Interviewer: The target is an actinobacterial-type integration host factor from Trueperella, possibly a single domain of it: MVLPHLTPEERQAALEKAAVARKKRAAIKADLKSGNKKLSEVLELAKEDAVLAKLKVTSLLQSLPGVGPAKCEAIMEDAKISPSRRLAGLGKHQAERLIKLFG

The starting binder is a nanobody, numbered sequentially along its chain: QVQLVESGGGLVQAGGSLRLSCAASRREVIILDMAWFRQAPGKEREFVAKISWVKGSTTYGDSVKGRFTISRDKGKNTVYLQMDSLKPEDTAVYYCAAGVIVVNPGPAASVIYWGQGTQVTVSS

Predicted complex (target, then binder):
């Protein structure tokens, strides 16, 4: 056996970390939906936050007001971003295109 | 503003073919779909065909199914309508329409732009 079992304390810490991550993702999406944060602000935050960096670009875009699945698909193709792309993987020009569209 | 430029209309004998083109003049627009409509004198504007931009899914009006084919070239922001087996009843002004994404100001929305139209006349 090469994989150790988590202690009860390690399991609880992992559950708490996951809960914090879920809250953070939900909060950032709510900020985009309400207009409390611009897309550019979230992209900047993601450079220093591993939880945000792992968000799918599609999930983030669909949090913007008026952006449903069909609009998101068209925007992703326009910016030449693969459907599976996460924020950490956005190229400079791809990010610039999205910021030009949404601010 | 987006401008749509139709071409390819004209006079053709029944049974003949024409190919219409419509190009969006601004290259930085994000197109959701493009469509063709037609209007004969004294009649309401009639849906002809639609193509979704990313997926290429097509829908046709009943009166043209099997005779007309819509296609697009995403690199040129251009939609085409191949019209085969033309009938005098197909005589109309054909209009291009595009649904595009608009972001500024406010929530993202779709807006429909219309072309000026091109005349198709089918003689018997």
């Amino acid at each position: 056996m090469v994989l150790p079992h988590l202690t009860p304390e390690e399991r609880q810490a992992a559950l708490e970390k996951a809960a914090v991550a879920r809250k953070k993702r939900a909060a950032i999406k709510a900020d985009l939906k309400s207009g409390n944060k611009k897309l550019s602000e979230v992209l900047e935050l993601a450079k220093e936050d591993a939880v945000l960096a792992k968000l799918k670009v599609t999930s983030l875009l669909q949090s913007l007001p008026g952006v449903g699945p069909a609009k998101c698909e068209a925007i992703m193709e326009d910016a030449k971003i693969s459907p599976s792309r996460r924020l950490a993987g956005l190229g400079k020009h791809q990010a610039e295109r999205l910021i030009k569209l949404f601010g | 503003q987006v401008q749509l430029v139709e071409s390819g209309g004209g006079l053709v004998q029944a049974g003949g073919s024409l190919r219409l083109s419509c190009a969006a003049s601004r290259r930085e627009v994000i197109i959701l779909d493009m469509a063709w409509f037609r209007q004969a004198p004294g009649k309401e504007r009639e849906f002809v065909a639609k193509i979704s931009w990313v997926k290429g899914s097509t829908t046709y009006g009943d009166s043209v199914k099997g005779r007309f084919t819509i296609s697009r070239d995403k690199g040129k922001n251009t939609v085409y309508l191949q019209m085969d087996s033309l009938k005098p009843e197909d005589t109309a002004v054909y209009y291009c329409a595009a649904g595009v994404i608009v972001v500024n100001p406010g929530p993202a929305a779709s807006v429909i732009y219309w072309g000026q139209g091109t005349q198709v006349t089918v003689s018997s």

Where do they meet?

Designer: The site spans a target loop, Leu64 to Val67, a helical stretch from Ala70 to Asp78, and helical residues Arg97, Leu101 and Phe102. All three of the binder's CDR loops reach it, as does its framework residue Lys74. Every structure and binding effect here is a computed estimate that experiments would have to confirm.

Interviewer: After the binder mutations Leu32 to Pro and Ala109 to Leu, how well does it bind?

Designer: Probably far less well than before. Leu32 in CDR1 rests against the target's Lys71, which Ala109 in CDR3 only grazes. The mutant has no reliable placement on the target. Proline might distort CDR1, or leucine might crowd the interface, but their effects can't be separated.

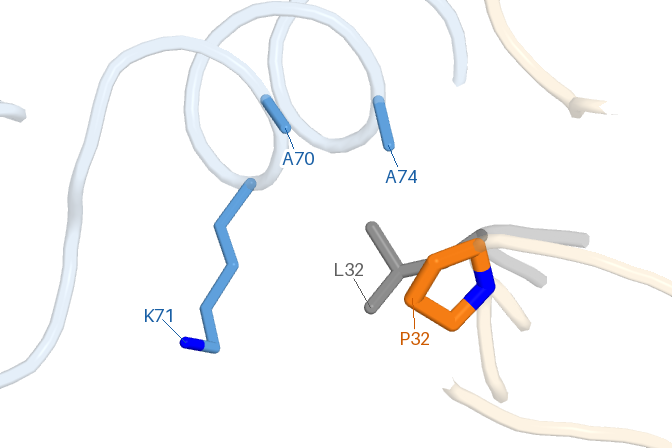
Leu32 to Pro, overlaid on the earlier pose near target Ala70, Lys71 and Ala74, with the old side chain gray, the new one orange and target residues blue. Dashes in these pictures mark polar contacts in a single prediction; the text counts only contacts that most of the models share.

Interviewer: Does Pro107 to Val hurt or help?

Designer: It is predicted to hurt badly. Pro107 in CDR3 lies against the target's Pro65, and with valine no dependable binding arrangement emerges. Valine branches close to the backbone, which may not suit this part of the loop.

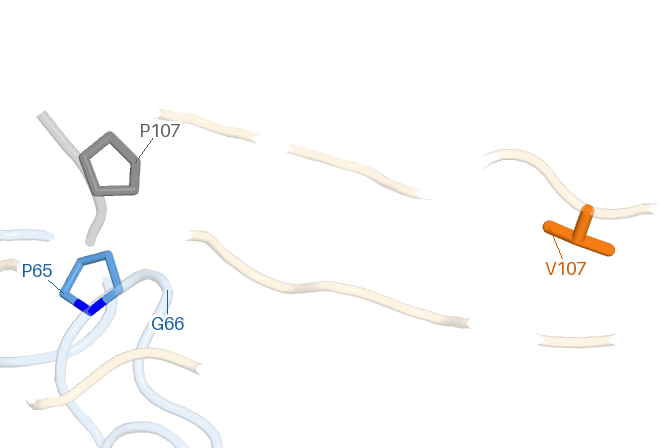
Pro107 to Val, overlaid on the earlier pose beside target Pro65 and Gly66.

Interviewer: With Pro107 to Arg and Ala108 to Gln, would binding get stronger?

Designer: No, it is expected to weaken. CDR3 leaves the target loop, giving up the contact with Pro65 and Ala108's backbone hydrogen bond to it. Arg107 only brushes the target's Lys100 and Leu101, while Gln108 settles against Phe102, which the binder's Val103 loses. A new hydrogen bond from binder Ser110 to target Lys71 apparently doesn't compensate.

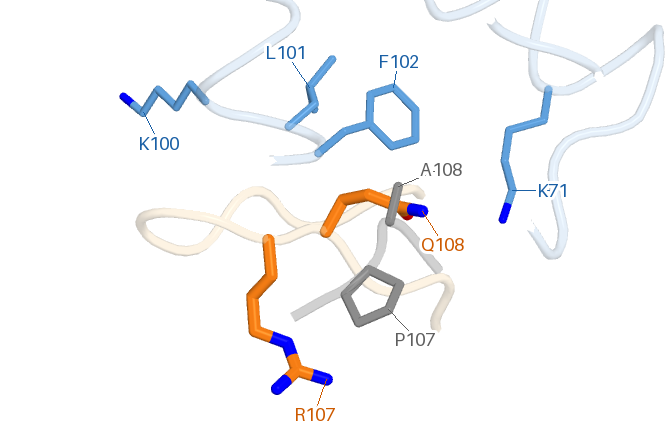
Pro107 to Arg and Ala108 to Gln, with the old binder overlaid on the new pose near target Lys71, Lys100, Leu101 and Phe102.

Interviewer: How do Glu28 to Arg and Asn104 to Arg change binding?

Designer: They boost predicted binding, and this becomes the working design. In CDR1, Glu28 has a salt bridge to the target's Lys100 and a backbone hydrogen bond to Arg97. Arg28 instead pairs with acidic Asp78 and lies against Arg97, despite their like charges. In CDR3, Asn104 has no lasting contact, whereas the longer Arg104 reaches the target's Leu101 and Phe102. Either change could account for the gain.

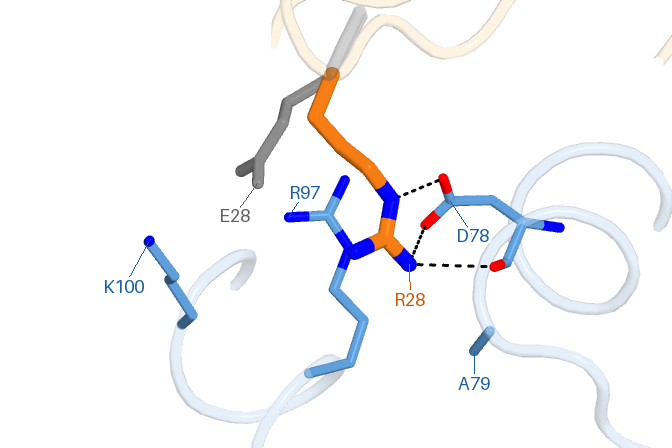
Glu28 to Arg, with target Asp78, Ala79, Arg97 and Lys100.

Interviewer: Is Ile31 to Phe with Ala109 to Thr an upgrade or a downgrade?

Designer: A large predicted downgrade. Ile31 in CDR1 only skims the target's Ala74, as Ala109 does Lys71, yet the mutant can't be placed with any certainty. Such light contacts don't explain the loss, though the larger side chains might disturb the loops themselves.

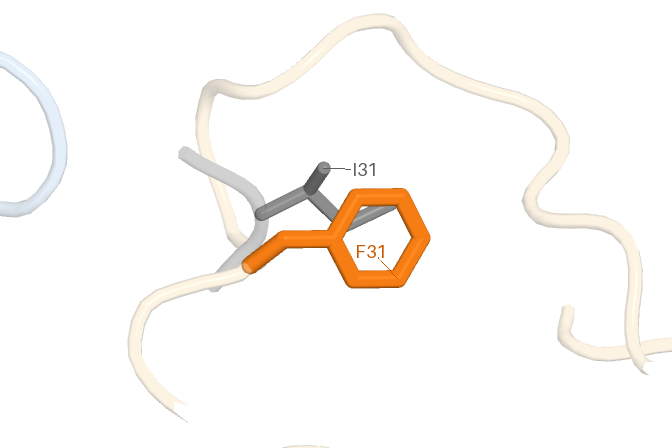
Ile31 to Phe, with no target residue near enough to be drawn.

Interviewer: Is Lys55 to Tyr predicted to strengthen or weaken binding?

Designer: To weaken it sharply. Lys55 in CDR2 forms a salt bridge with the target's Glu73. Tyrosine still touches Glu73 and hydrogen-bonds to it, but has no positive charge, which probably matters beside this acidic residue. CDR3 also loses contacts with the target's Phe102 and Gly66, while gaining a backbone hydrogen bond to Lys71.

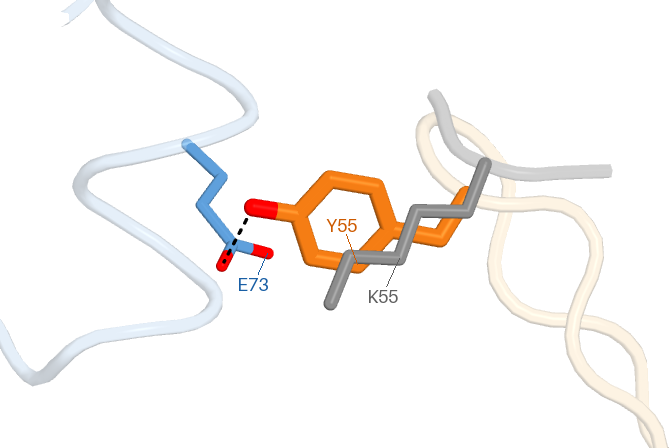
Lys55 to Tyr, beside target Glu73.

Interviewer: How well does it bind after Arg28 to Tyr and Val29 to Ser?

Designer: Probably much less well. Arg28 has its salt bridge to the target's Asp78, which Val29 hardly reaches, and the mutant's position becomes uncertain. Losing that charge pair is a plausible cause, although serine could also unsettle CDR1.

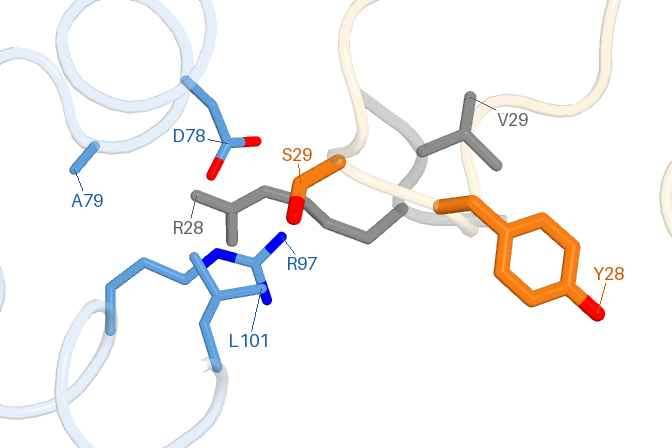
Arg28 to Tyr and Val29 to Ser, overlaid on the earlier pose near target Asp78, Ala79, Arg97 and Leu101.

Interviewer: Does Pro107 to Arg, on its own, hurt or help?

Designer: It helps in the predictions, and the working design takes it on. Arg107 keeps proline's contact with the target's Pro65. The binder's Gly106 gains a backbone hydrogen bond to Phe102 and Leu32 meets Ala70, while Arg104 loses Phe102 and Ala108 loses Gly66. A small resettling of the loop may be the benefit. The earlier mutant with Arg107 also has Gln108 and lacks Arg28 and Arg104, so context seems to matter.

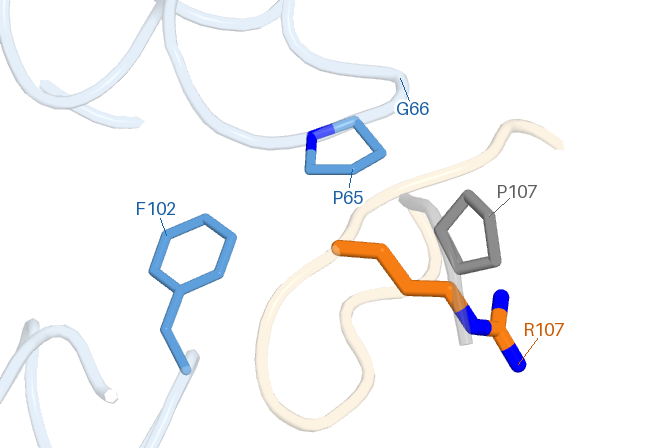
Pro107 to Arg, with target Pro65, Gly66 and Phe102.

Interviewer: If it carried Lys55 to Tyr and Ser110 to Met, would binding get stronger?

Designer: No, it would probably weaken greatly, with no trustworthy fit to the target. Ser110 in CDR3 makes only glancing contact with the target's Lys71, while replacing Lys55 again removes the charge facing Glu73. Tyr55 fares poorly alone, so it may be enough to explain this, leaving methionine's effect unknown.

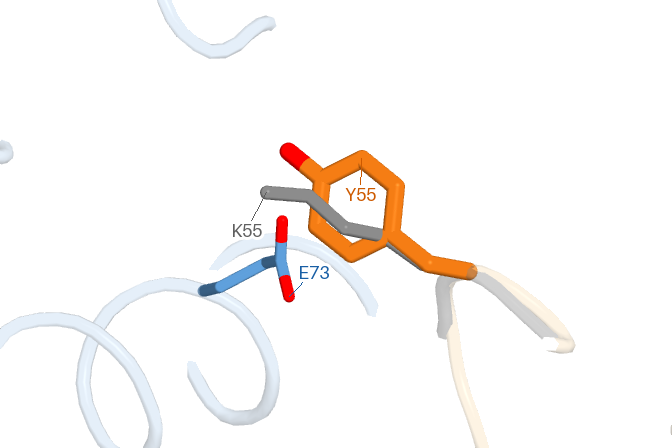
Lys55 to Tyr, overlaid on the earlier pose beside target Glu73.

Interviewer: What does Ile30 to Val do to binding?

Designer: It erodes predicted binding severely. Ile30 in CDR1 nestles among the target's Ala74, Ile75, Asp78 and Leu101. Valine, just one carbon smaller, keeps Ala74 and Asp78 but falls short of Ile75 and Leu101. Reaching those hydrophobic side chains appears to be essential to this position's role.

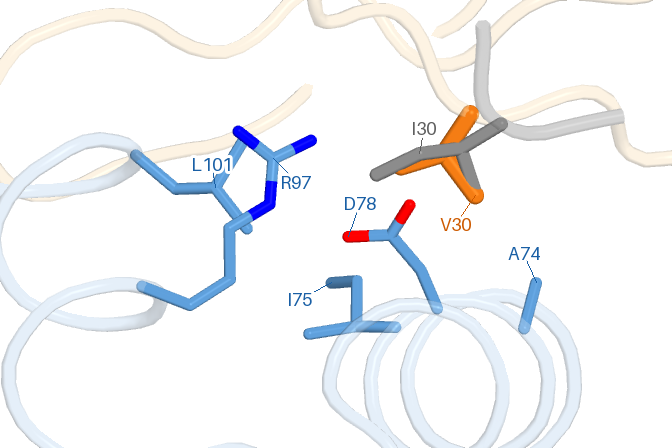
Ile30 to Val, with target Ala74, Ile75, Asp78, Arg97 and Leu101.

Interviewer: Is Ile30 to Val with Val54 to Ile an upgrade or a downgrade?

Designer: A steep downgrade, as modelled. Val54 in CDR2 sits against the target's Glu73, Ala74 and Glu77. Adding a carbon there doesn't make up for removing one at position 30, and the mutant finds no convincing seat. Since Val30 is damaging alone, this says little about Ile54.

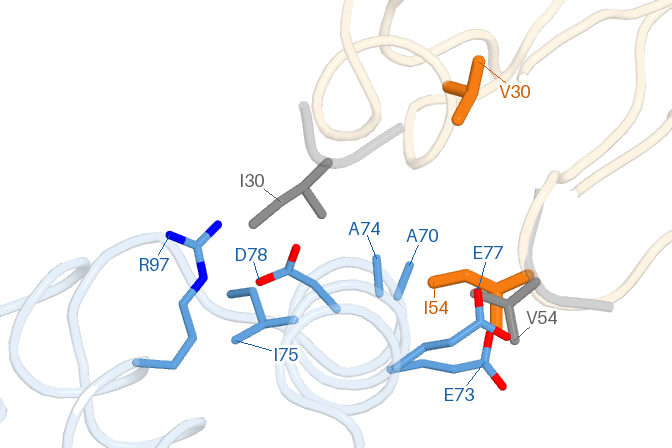
Ile30 to Val and Val54 to Ile, overlaid on the earlier pose along the target helix from Ala70 to Asp78, with Arg97.

Interviewer: Are Arg28 to Gln and Val54 to Leu predicted to strengthen or weaken binding?

Designer: To weaken it. Neutral Gln28 gives up arginine's salt bridge and hydrogen bond to the target's Asp78, and scarcely meets Arg97. Leu54 keeps Glu73 and Glu77 but loses Ala74. The binder's Ile30, Leu32 and Lys55 also shed contacts along that helix, suggesting a looser fit to which either mutation could contribute.

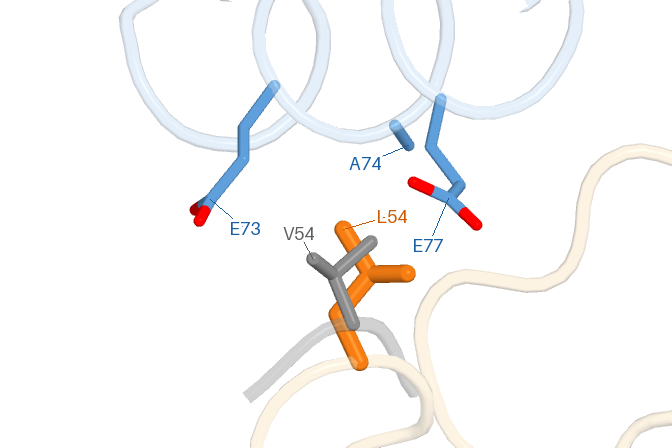
Val54 to Leu, with target Glu73, Ala74 and Glu77.

Interviewer: After Ile31 to Leu and Ala109 to Leu, how well does it bind?

Designer: Probably far worse, and where it would sit is unclear. The original residues are only marginally in contact with the target's Ala74 and Lys71, so lost contacts offer little explanation. Every mutant enlarging Ala109 fares badly, which hints at limited room, but each also alters CDR1.

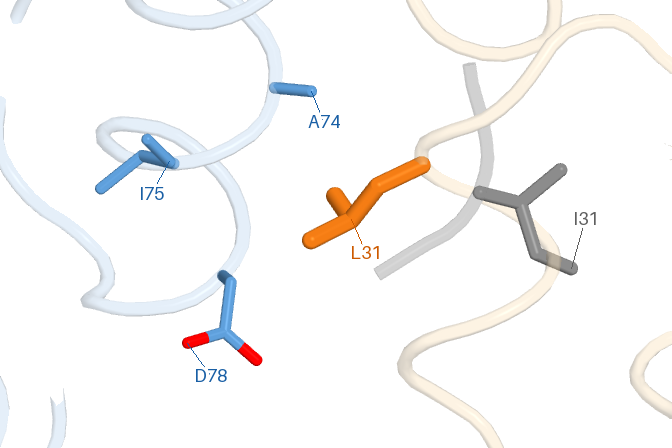
Ile31 to Leu, overlaid on the earlier pose near target Ala74, Ile75 and Asp78.

Interviewer: Do Val103 to Phe and Pro105 to Gly hurt or help?

Designer: They are predicted to help, and both enter the working design. In CDR3, Val103 touches the target's Leu101 and Phe102. The larger Phe103 keeps these and extends to Ile75, which the binder's Ile101 also regains. Gly105 drops proline's faint contacts, Gly106 loses its hydrogen bond to Phe102, and Leu32 leaves Ala70. Fuller coverage of the hydrophobic patch is a likely benefit, though glycine's flexibility may contribute.

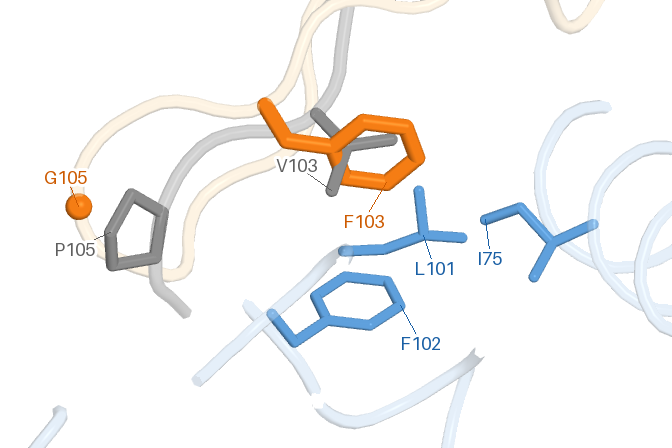
Val103 to Phe and Pro105 to Gly, with target Ile75, Leu101 and Phe102.

Interviewer: Would Val54 to Tyr make binding stronger?

Designer: No, the prediction is weaker binding. Tyr54 stays against the target's Ala74 and Glu77 but loses Glu73. The salt bridges from binder Lys55 to Glu73 and binder Lys74 to Glu77 both disappear. The bulky ring probably keeps those charged partners apart.

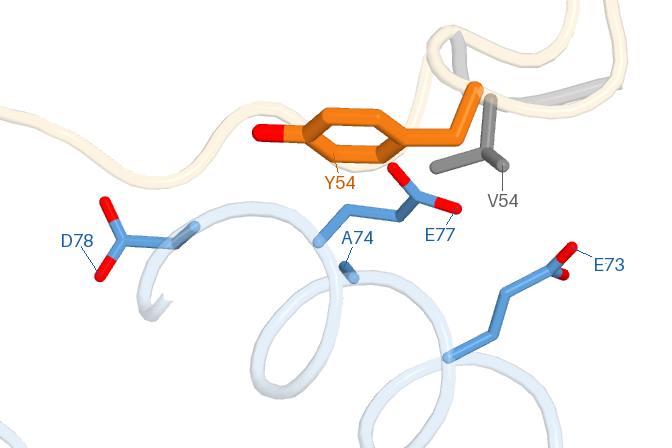
Val54 to Tyr, with target Glu73, Ala74, Glu77 and Asp78.

Interviewer: How do Gly106 to Ser and Arg107 to Ala change binding?

Designer: They leave predicted binding about as it is, so the working design stays. Ser106 turns glycine's light touch into a hydrogen bond with the backbone of the target's Phe102, and Ala107 still contacts Pro65. Arginine's charge may be dispensable, or serine may offset its loss.

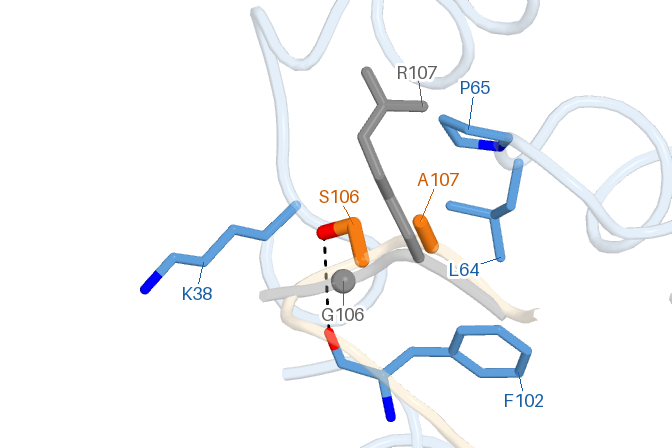
Gly106 to Ser and Arg107 to Ala, with target Lys38, Leu64, Pro65 and Phe102.

Interviewer: Which design is best overall?

Designer: The one carrying Glu28 to Arg, Val103 to Phe, Asn104 to Arg, Pro105 to Gly and Pro107 to Arg. It is predicted to bind far better than the starting nanobody, with a confidently modelled interface.

Its sequence is: QVQLVESGGGLVQAGGSLRLSCAASRRRVIILDMAWFRQAPGKEREFVAKISWVKGSTTYGDSVKGRFTISRDKGKNTVYLQMDSLKPEDTAVYYCAAGVIVFRGGRAASVIYWGQGTQVTVSS

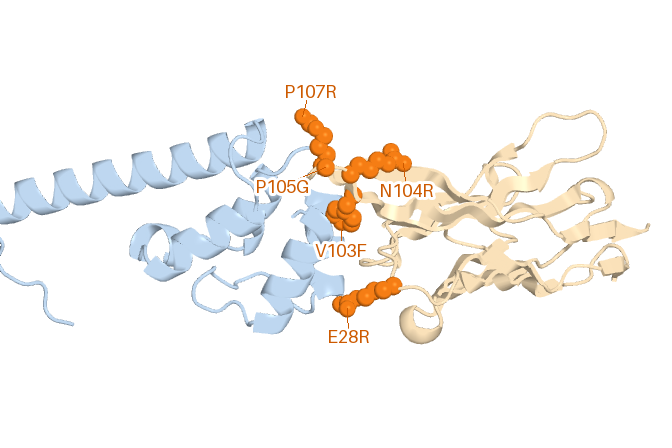
The final complex, with the target pale blue, the binder pale orange and side chains that differ from the start as orange spheres.

Interviewer: What does this target want from a binder?

Designer: The predictions favor hydrophobic coverage of the target's Ile75, Leu101 and Phe102, supplied by the binder's Ile30, Ile101 and Phe103, with Leu32 against Lys71. They also favor positive charges facing the acidic helix: binder Arg28 at Asp78, Lys55 at Glu73 and Lys74 at Glu77, with a compact Val54 alongside. In CDR3, the favored arrangement keeps Arg107 against the target's Pro65 and Ala108 hydrogen-bonded to its backbone.

They argue against shortening Ile30, removing the positive charge at 28 or 55, and placing tyrosine at 54 or valine at 107. Changes at 31, 32 and 109 also look risky, though the evidence there comes only from paired mutations.